User: The target is a PTS EIIB type-3 domain-containing protein from Erysipelotrichales: MLVYICCATGNTSSMFCKQIQKASSREQIYVEEIHELGTHLEDALRENDLVLAYGSAEIIDEKFIRRYHFEYHMQAIWLAPQMRYLKDSMKKKLNCFDIPIYIIDMKTFGKMNGKQALQDILDAMI

The starting nanobody is: QVQLVESGGGPVEAGGSLRLSCAASGRLSSFFLMAWFRQAPGKEREFLSVLLWLNGKTSIADSVKGRFTMSRDPAKITVYLQMNGLKPEDTAVYYCAAKKVFIRGSVRGLSNYYDWGQGTQVTVSS

Co-folded model of the target and the binder:
Amino acid sequence: MLVYICCATGNTSSMFCKQIQKASSREQIYVEEIHELGTHLEDALRENDLVLAYGSAEIIDEKFIRRYHFEYHMQAIWLAPQMRYLKDSMKKKLNCFDIPIYIIDMKTFGKMNGKQALQDILDAMI
Amino acid sequence: QVQLVESGGGPVEAGGSLRLSCAASGRLSSFFLMAWFRQAPGKEREFLSVLLWLNGKTSIADSVKGRFTMSRDPAKITVYLQMNGLKPEDTAVYYCAAKKVFIRGSVRGLSNYYDWGQGTQVTVSS
Repeated sequence: MLVYICCATGNTSSMFCKQIQKASSREQIYVEEIHELGTHLEDALRENDLVLAYGSAEIIDEKFIRRYHFEYHMQAIWLAPQMRYLKDSMKKKLNCFDIPIYIIDMKTFGKMNGKQALQDILDAMI
Repeated sequence: QVQLVESGGGPVEAGGSLRLSCAASGRLSSFFLMAWFRQAPGKEREFLSVLLWLNGKTSIADSVKGRFTMSRDPAKITVYLQMNGLKPEDTAVYYCAAKKVFIRGSVRGLSNYYDWGQGTQVTVSS
């Protein structure tokens, strides 16, 4: 399963993904920058339960998704709360895909609460 | 792999109630989904409800919302389906199913559930 966690530059979302990775002791959670992930996506998905890609919210569009075949694997996009203003434009840009877009809870993101973040990601899937 | 055993089915009069149980063998990971499906004679298997084992959060099909509720007992490693206001059209075999939450795809679709019980018959008389 592939989930994209994004912020303005990717720096804060990288740190946040590492906190999510630490929250799981039994599941293999892999964390990588989304451009780097695109070069070995199939192997990463085969070897891990959850793959967390991080990066900038502004890089993602239809061309980018299709270049790496993310449309076949990406389960969801989670925006940093500071990037909430991009949700509607991102939804429009990606309307040809069936990829839901969520906002990370402000308290969860501000506290870097990886355990709560993992729970929120899983709750959204049901 | 999880072994599942349903119980609590049987005949019931219209307007009545039943509680189905599904006991799982062994210890469930927090990252399992448990679901109820049913199959009426001559019809396709239909999603009813899903529960995330992590926190007991549930989602329920609109067709049964307000009449059916799903719950769990962590100590017994068991999920329940409380069915109220039963109608003749609720006559079906009721199935319990399980999957890891990280399996890509809709939680309402049949194809991603690996572990199934053998089912329990519910017959609602008019």

Where do they meet?

Advisor: Mainly along the target's helix bearing Leu118, Gln119, Leu122, Asp123 and Met125, and at the terminal Ile126. Its strand residues Met1 and Leu50 and loop residues Arg26, Glu27 and Asp49 complete the site. Numbering is sequential along each chain, with no antibody scheme. All structures and effects here are a model's predictions, plausible but unverified by measurement.

User: Is the first candidate, L54D+R104Q+G105S, a gain or a loss for binding?

Advisor: A large predicted loss, with no reliable pose. Binder Leu54 originally rests against target Gln119, Arg104 hydrogen-bonds to the backbone of target Tyr72, and Gly105 grazes target Gln75. Losing either of the first two contacts could matter, but the effects are inseparable.

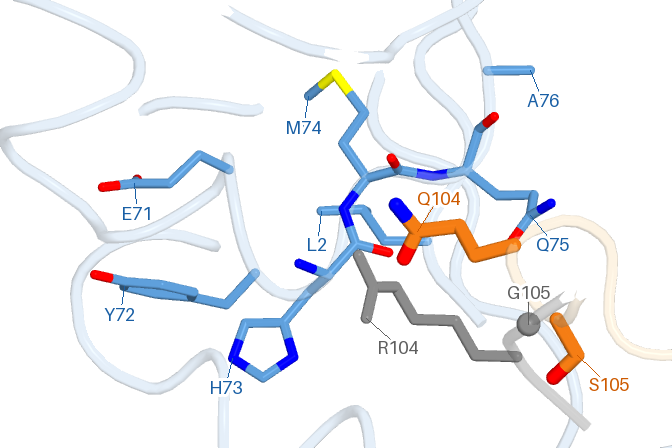
R104Q and G105S overlaid on the earlier pose near target Tyr72 and Gln75, with old side chains gray, new ones orange and target residues blue. In every panel, a dashed line is a polar contact in that particular model; the text follows the consensus of the predictions, so the two can differ.

User: Consider V50F+K57F. Does it raise, lower or preserve binding?

Advisor: It is predicted to lower it sharply, leaving the placement uncertain. In CDR2, Val50 skims target Ile126, while Lys57 lies along Asp123 and Ile126. Rigid rings may crowd this corner, and Phe cannot complement the aspartate's charge.

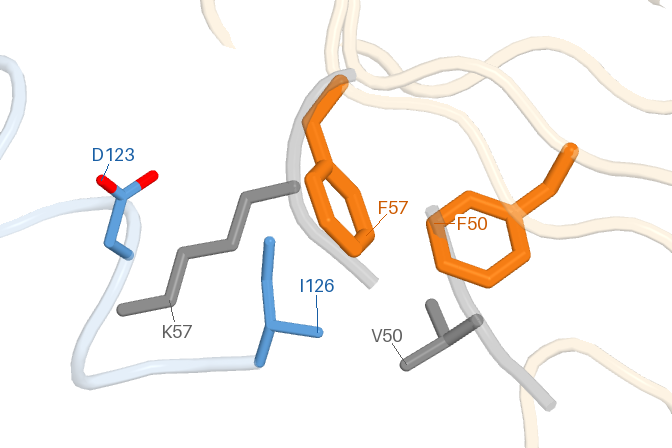
V50F and K57F beside target Asp123 and Ile126.

User: Is I103M+V107I an upgrade or a downgrade?

Advisor: A predicted downgrade. CDR3 position 103 has no lasting target contact either way. Ile107 meets target Ile126 more fully than Val did, and binder Arg104 gains a hydrogen bond to target His73. However, binder Leu33 loses Ile126, so the new packing may merely displace the old.

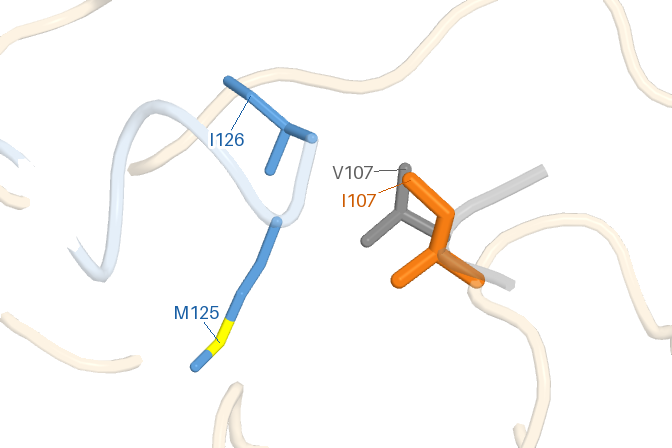
V107I near target Met125 and Ile126.

User: Which binds more tightly, L52H+S59N or the working design?

Advisor: The working design, by a wide predicted margin; the candidate has no dependable pose. Binder Leu52 sits against target Leu122 and Asp123, and Ser59 hydrogen-bonds to the backbone of Ile126. Histidine may fit that contact poorly, or the longer asparagine may misplace the bond.

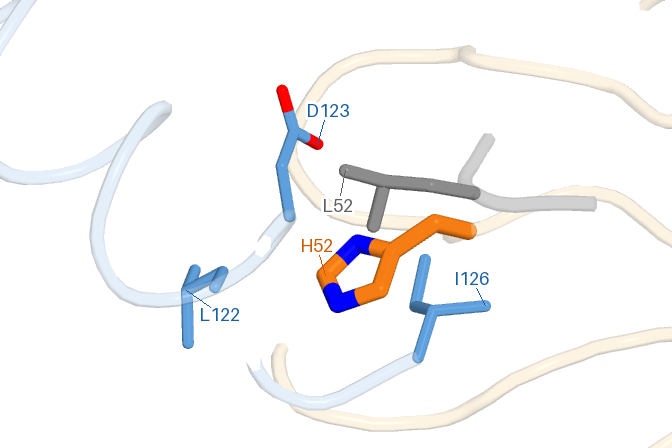
L52H with target Leu122, Asp123 and Ile126.

User: Would you call R104L+G105F a gain or a loss?

Advisor: Seemingly a heavy loss, as the model cannot settle on a complex. Leucine's side chain cannot replace binder Arg104's hydrogen bond to target Tyr72. Replacing Gly105 also adds bulk near target Gln75 and may restrict the bending of CDR3.

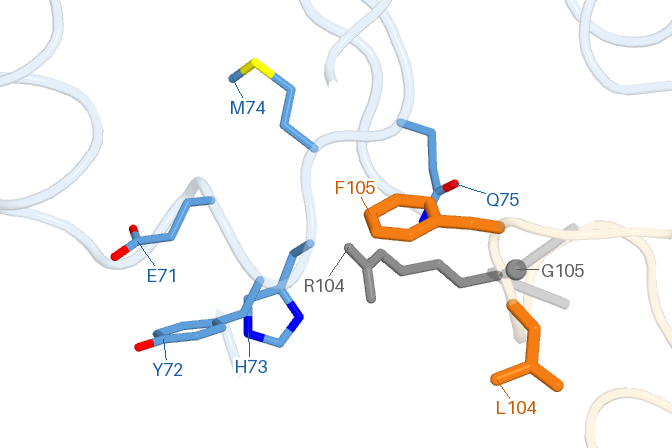
R104L and G105F near target Tyr72, His73 and Gln75.

User: What does N55Q+V107L do to binding?

Advisor: It lowers predicted binding greatly, with no trustworthy pose. Binder Asn55 hydrogen-bonds to target Asp123, and glutamine's extra carbon may carry the amide too far. Leu107 could also fit badly where valine just brushes target Met125 and Ile126.

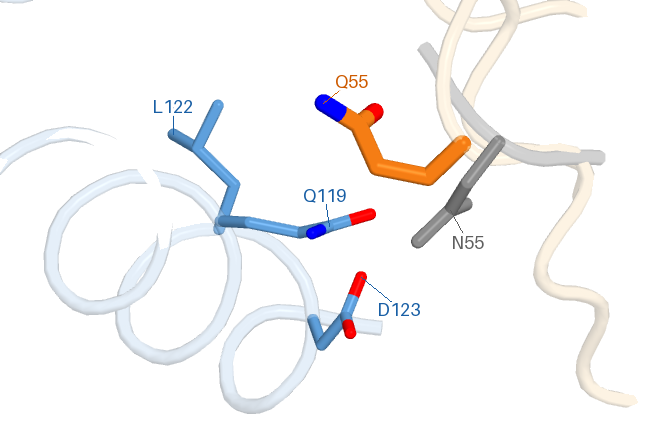
N55Q overlaid on the earlier pose beside target Gln119, Leu122 and Asp123.

User: Upgrade or downgrade for F31P+I103W?

Advisor: A computed downgrade, with the binding arrangement unresolved. Phe31 in CDR1 covers target Glu27, Leu118 and Leu122; proline removes that broad ring and constrains the backbone. Binder Ile103 has no stable target contact, though tryptophan there could still contribute.

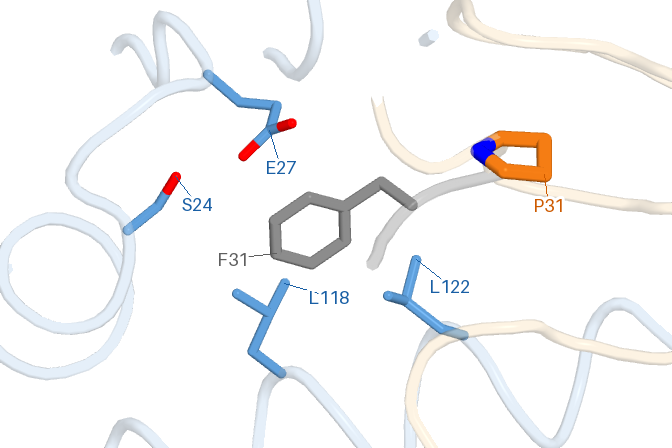
F31P overlaid on the earlier pose near target Glu27, Leu118 and Leu122.

User: Compare L52A with the working design. Which binds more tightly?

Advisor: The working design is expected to, by far. This substitution alone leaves no convincing pose. Alanine probably falls short of target Leu122 and Asp123, opening a gap where the binder's leucine shields nonpolar surface from water.

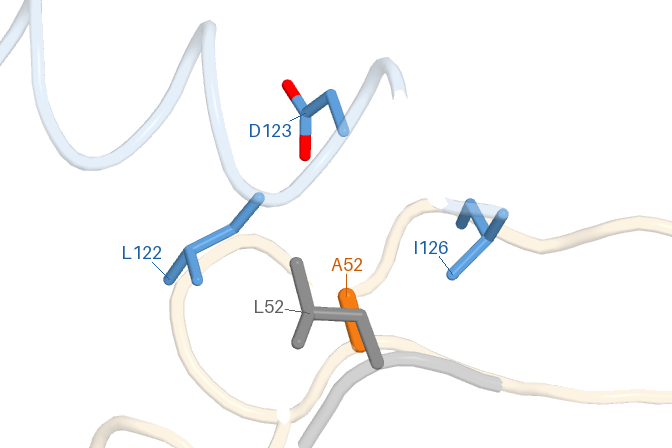
L52A facing target Leu122, Asp123 and Ile126.

User: Does S59Y+V101K gain or lose?

Advisor: It is predicted to lose heavily, and its position is unclear. Tyrosine is probably too long to reproduce binder Ser59's bond to the target Ile126 backbone. Lysine puts a charge where binder Val101 meets the hydrophobic target Leu122. Either could be responsible.

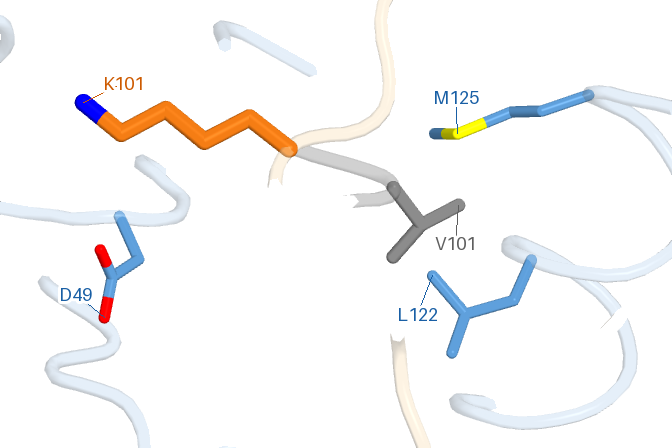
V101K overlaid on the earlier pose near target Asp49, Leu122 and Met125.

User: Does F31L+N55R+F102L raise, lower or preserve binding?

Advisor: It lowers it steeply in the model, which finds no firm pose. Phe102 in CDR3 nestles among target Met1, Glu27, Asp49, Leu50 and Leu122. Leucines there and at binder position 31 offer less surface, while Arg55 may be too long for asparagine's place beside target Asp123.

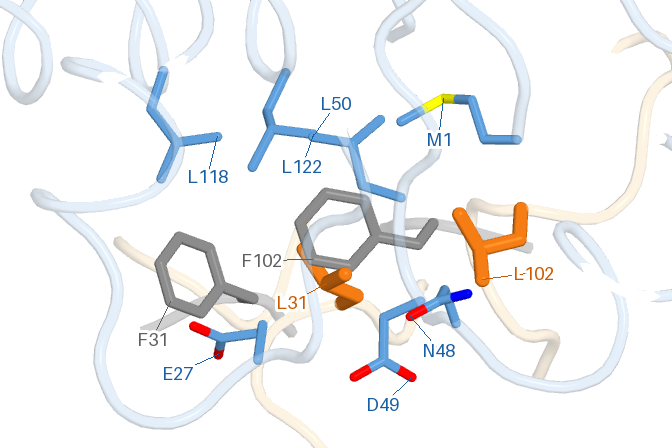
F31L and F102L among target Met1, Glu27, Asp49, Leu50, Leu118 and Leu122.

User: How does V101I+I103D rate, upgrade or downgrade?

Advisor: A predicted upgrade, and it becomes the working design. Binder Ile101 keeps valine's contact with target Leu122 and adds a carbon, perhaps filling the space better. Binder Ser59 now also nestles against target Ile126. Asp103, like Ile103, makes no persistent target contact, and this pair alone cannot assign the credit.

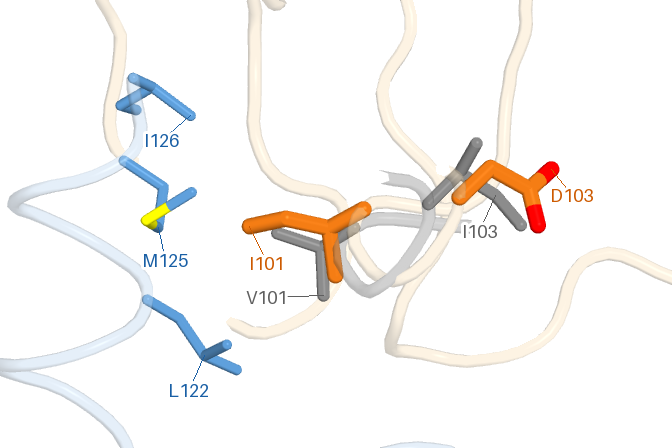
V101I and I103D with target Leu122, Met125 and Ile126.

User: Which is tighter, L28I or the new working design?

Advisor: Neither; their predicted binding looks equivalent, so Leu28 stays. Neither side chain at this CDR1 position consistently reaches the target, which may explain the indifference.

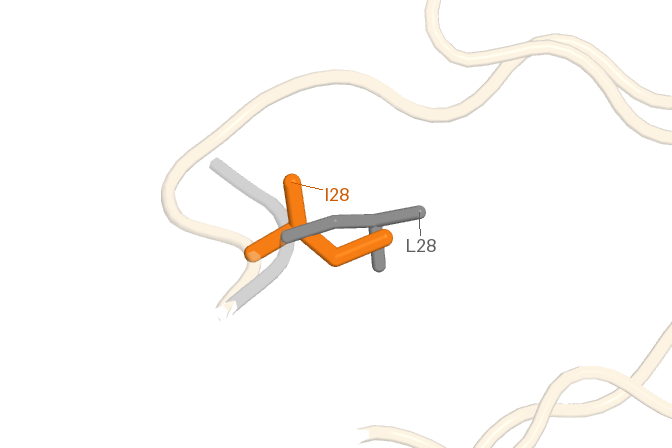
L28I, with no target residue close enough to draw.

User: Is F31Y+L54F+S59E a gain or a loss?

Advisor: A large predicted loss. Binder Tyr31 keeps phenylalanine's contacts, Phe54 reaches target Leu122 as well as Gln119, and Lys57 gains a hydrogen bond to the target Asp123 backbone. Binder Glu59 still touches target Ile126 but loses serine's backbone bond. That loss, or a negative charge near the target's terminus, may outweigh the additions.

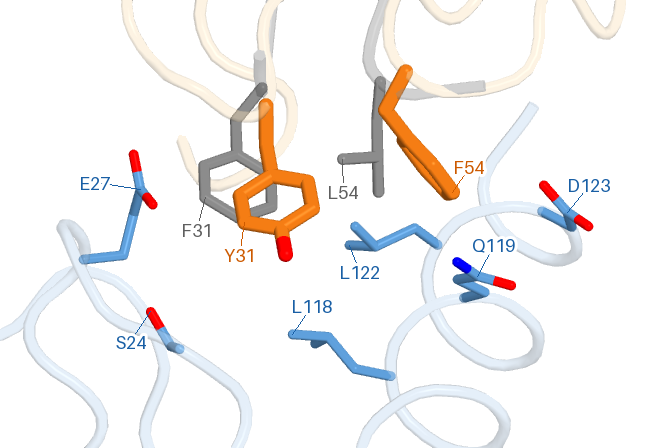
F31Y and L54F near target Glu27, Leu118, Gln119 and Leu122.

User: Consider F32D+N55T+K99R. Which way does binding move?

Advisor: Up, by prediction, and all three substitutions are kept. Binder Thr55 preserves the hydrogen bond to target Asp123 and adds packing with it and Gln119. Unlike Phe32, Asp32 engages the target, forming a salt bridge with Arg26, though near the like-charged Glu27. Position 99 has no steady contact before or after. Binder Leu52 gains contact with Asp123 and Phe102 with Met125, while Phe31 loses Glu27 and Leu122. No single substitution can be credited.

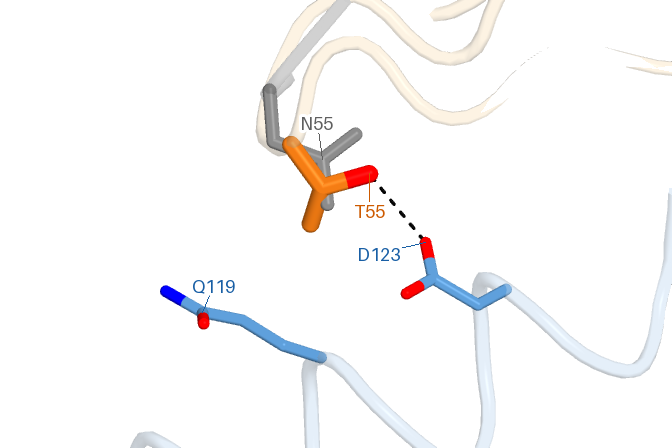
N55T beside target Gln119 and Asp123.

User: Is the reversion I101V an upgrade or a downgrade?

Advisor: A steep predicted downgrade. In the working design, binder Ile101 spans target Leu122 and Met125. Valine retains only Met125, although binder Arg104 gains a hydrogen bond to target His73. This isolates isoleucine's value in the present design, probably its extra reach across the helix.

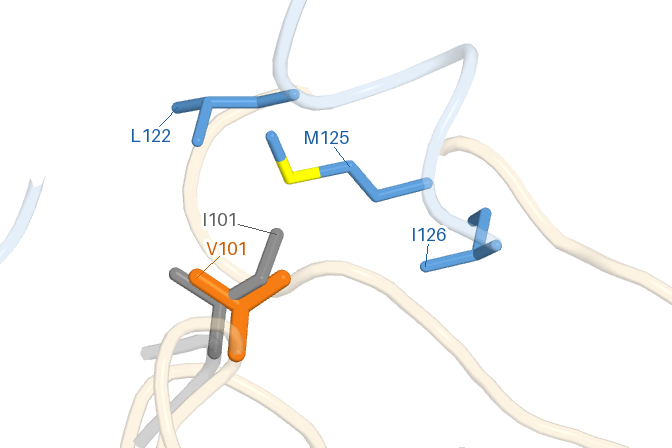
I101V beside target Leu122, Met125 and Ile126.

User: Between L52I and the working design, which binds more tightly?

Advisor: The working design, with a large predicted lead. Binder Ile52 keeps target Leu122 but trades Asp123 for Ile126, and binder Asp32 loses its salt bridge with target Arg26. Branching closer to the backbone may shift the fit. Together with the alanine result, this suggests leucine's shape matters as well as its size.

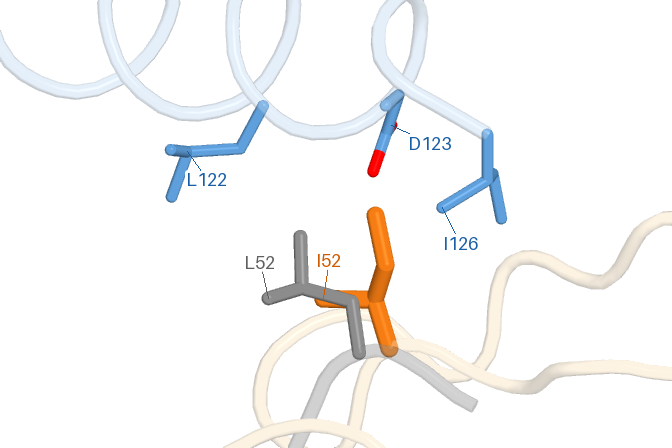
L52I with target Leu122, Asp123 and Ile126.

User: And W53Q, gain or loss?

Advisor: A predicted gain, so it is kept. Neither residue at this CDR2 position holds a target contact, and binder Leu52 loses its contact with target Asp123. The contacts do not explain the improvement.

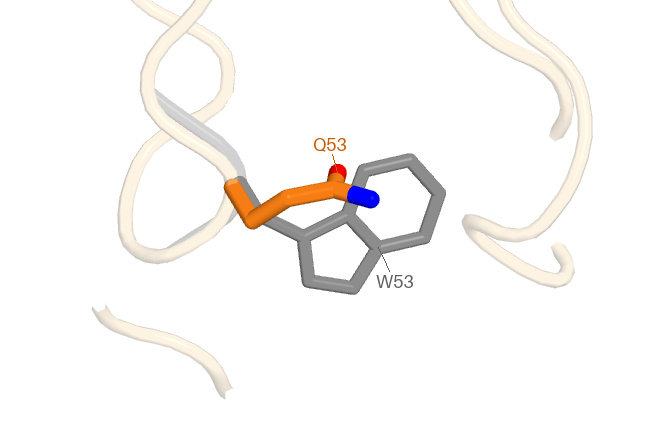
W53Q, with no target residue within drawing range.

User: Which design comes out best overall?

Advisor: The one carrying F32D+W53Q+N55T+K99R+V101I+I103D, with a confidently modelled interface and far better predicted binding than the start: QVQLVESGGGPVEAGGSLRLSCAASGRLSSFDLMAWFRQAPGKEREFLSVLLQLTGKTSIADSVKGRFTMSRDPAKITVYLQMNGLKPEDTAVYYCAARKIFDRGSVRGLSNYYDWGQGTQVTVSS

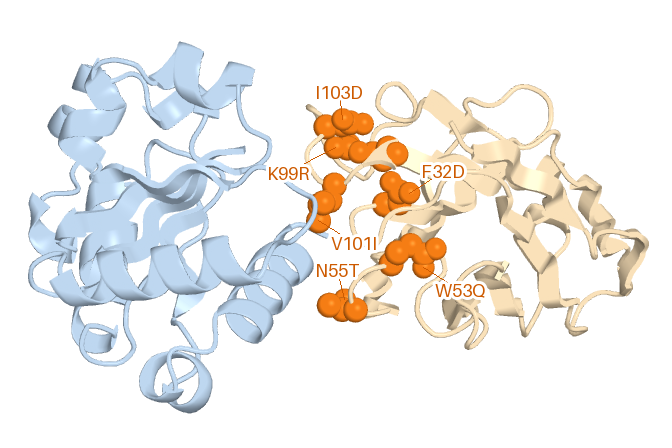
The final complex, with the target pale blue, the binder pale orange and side chains that differ from the start as orange spheres.

User: What does this target want from a binder?

Advisor: The predictions favor close-fitting hydrophobic side chains around target Leu122, supplied by binder Phe31, Leu52, Ile101 and Phe102, the last also reaching target Met1 and Leu50. Support is most direct for Leu52 and Ile101, each tested alone.

Around that core, they favor short hydrogen-bonding side chains: binder Thr55 for target Asp123, and Ser59 for the backbone of Ile126. Binder Leu33 and Lys57 also flank Ile126, and Leu54 meets target Gln119. In the final model, binder Lys100 forms a salt bridge with target Glu27, while the Asp32 bridge is no longer evident and binder Arg27 sits near the like-charged target Arg26. Polar residues suit binder positions 53 and 103, without steady target contact.

The predictions argue against shrinking or rebranching Leu52 and against shortening Ile101. More tentatively, since these substitutions come in groups, they disfavor replacing Phe31 or Phe102, lengthening residues 55 or 59, adding charge at 101, and altering Arg104 and Gly105 together.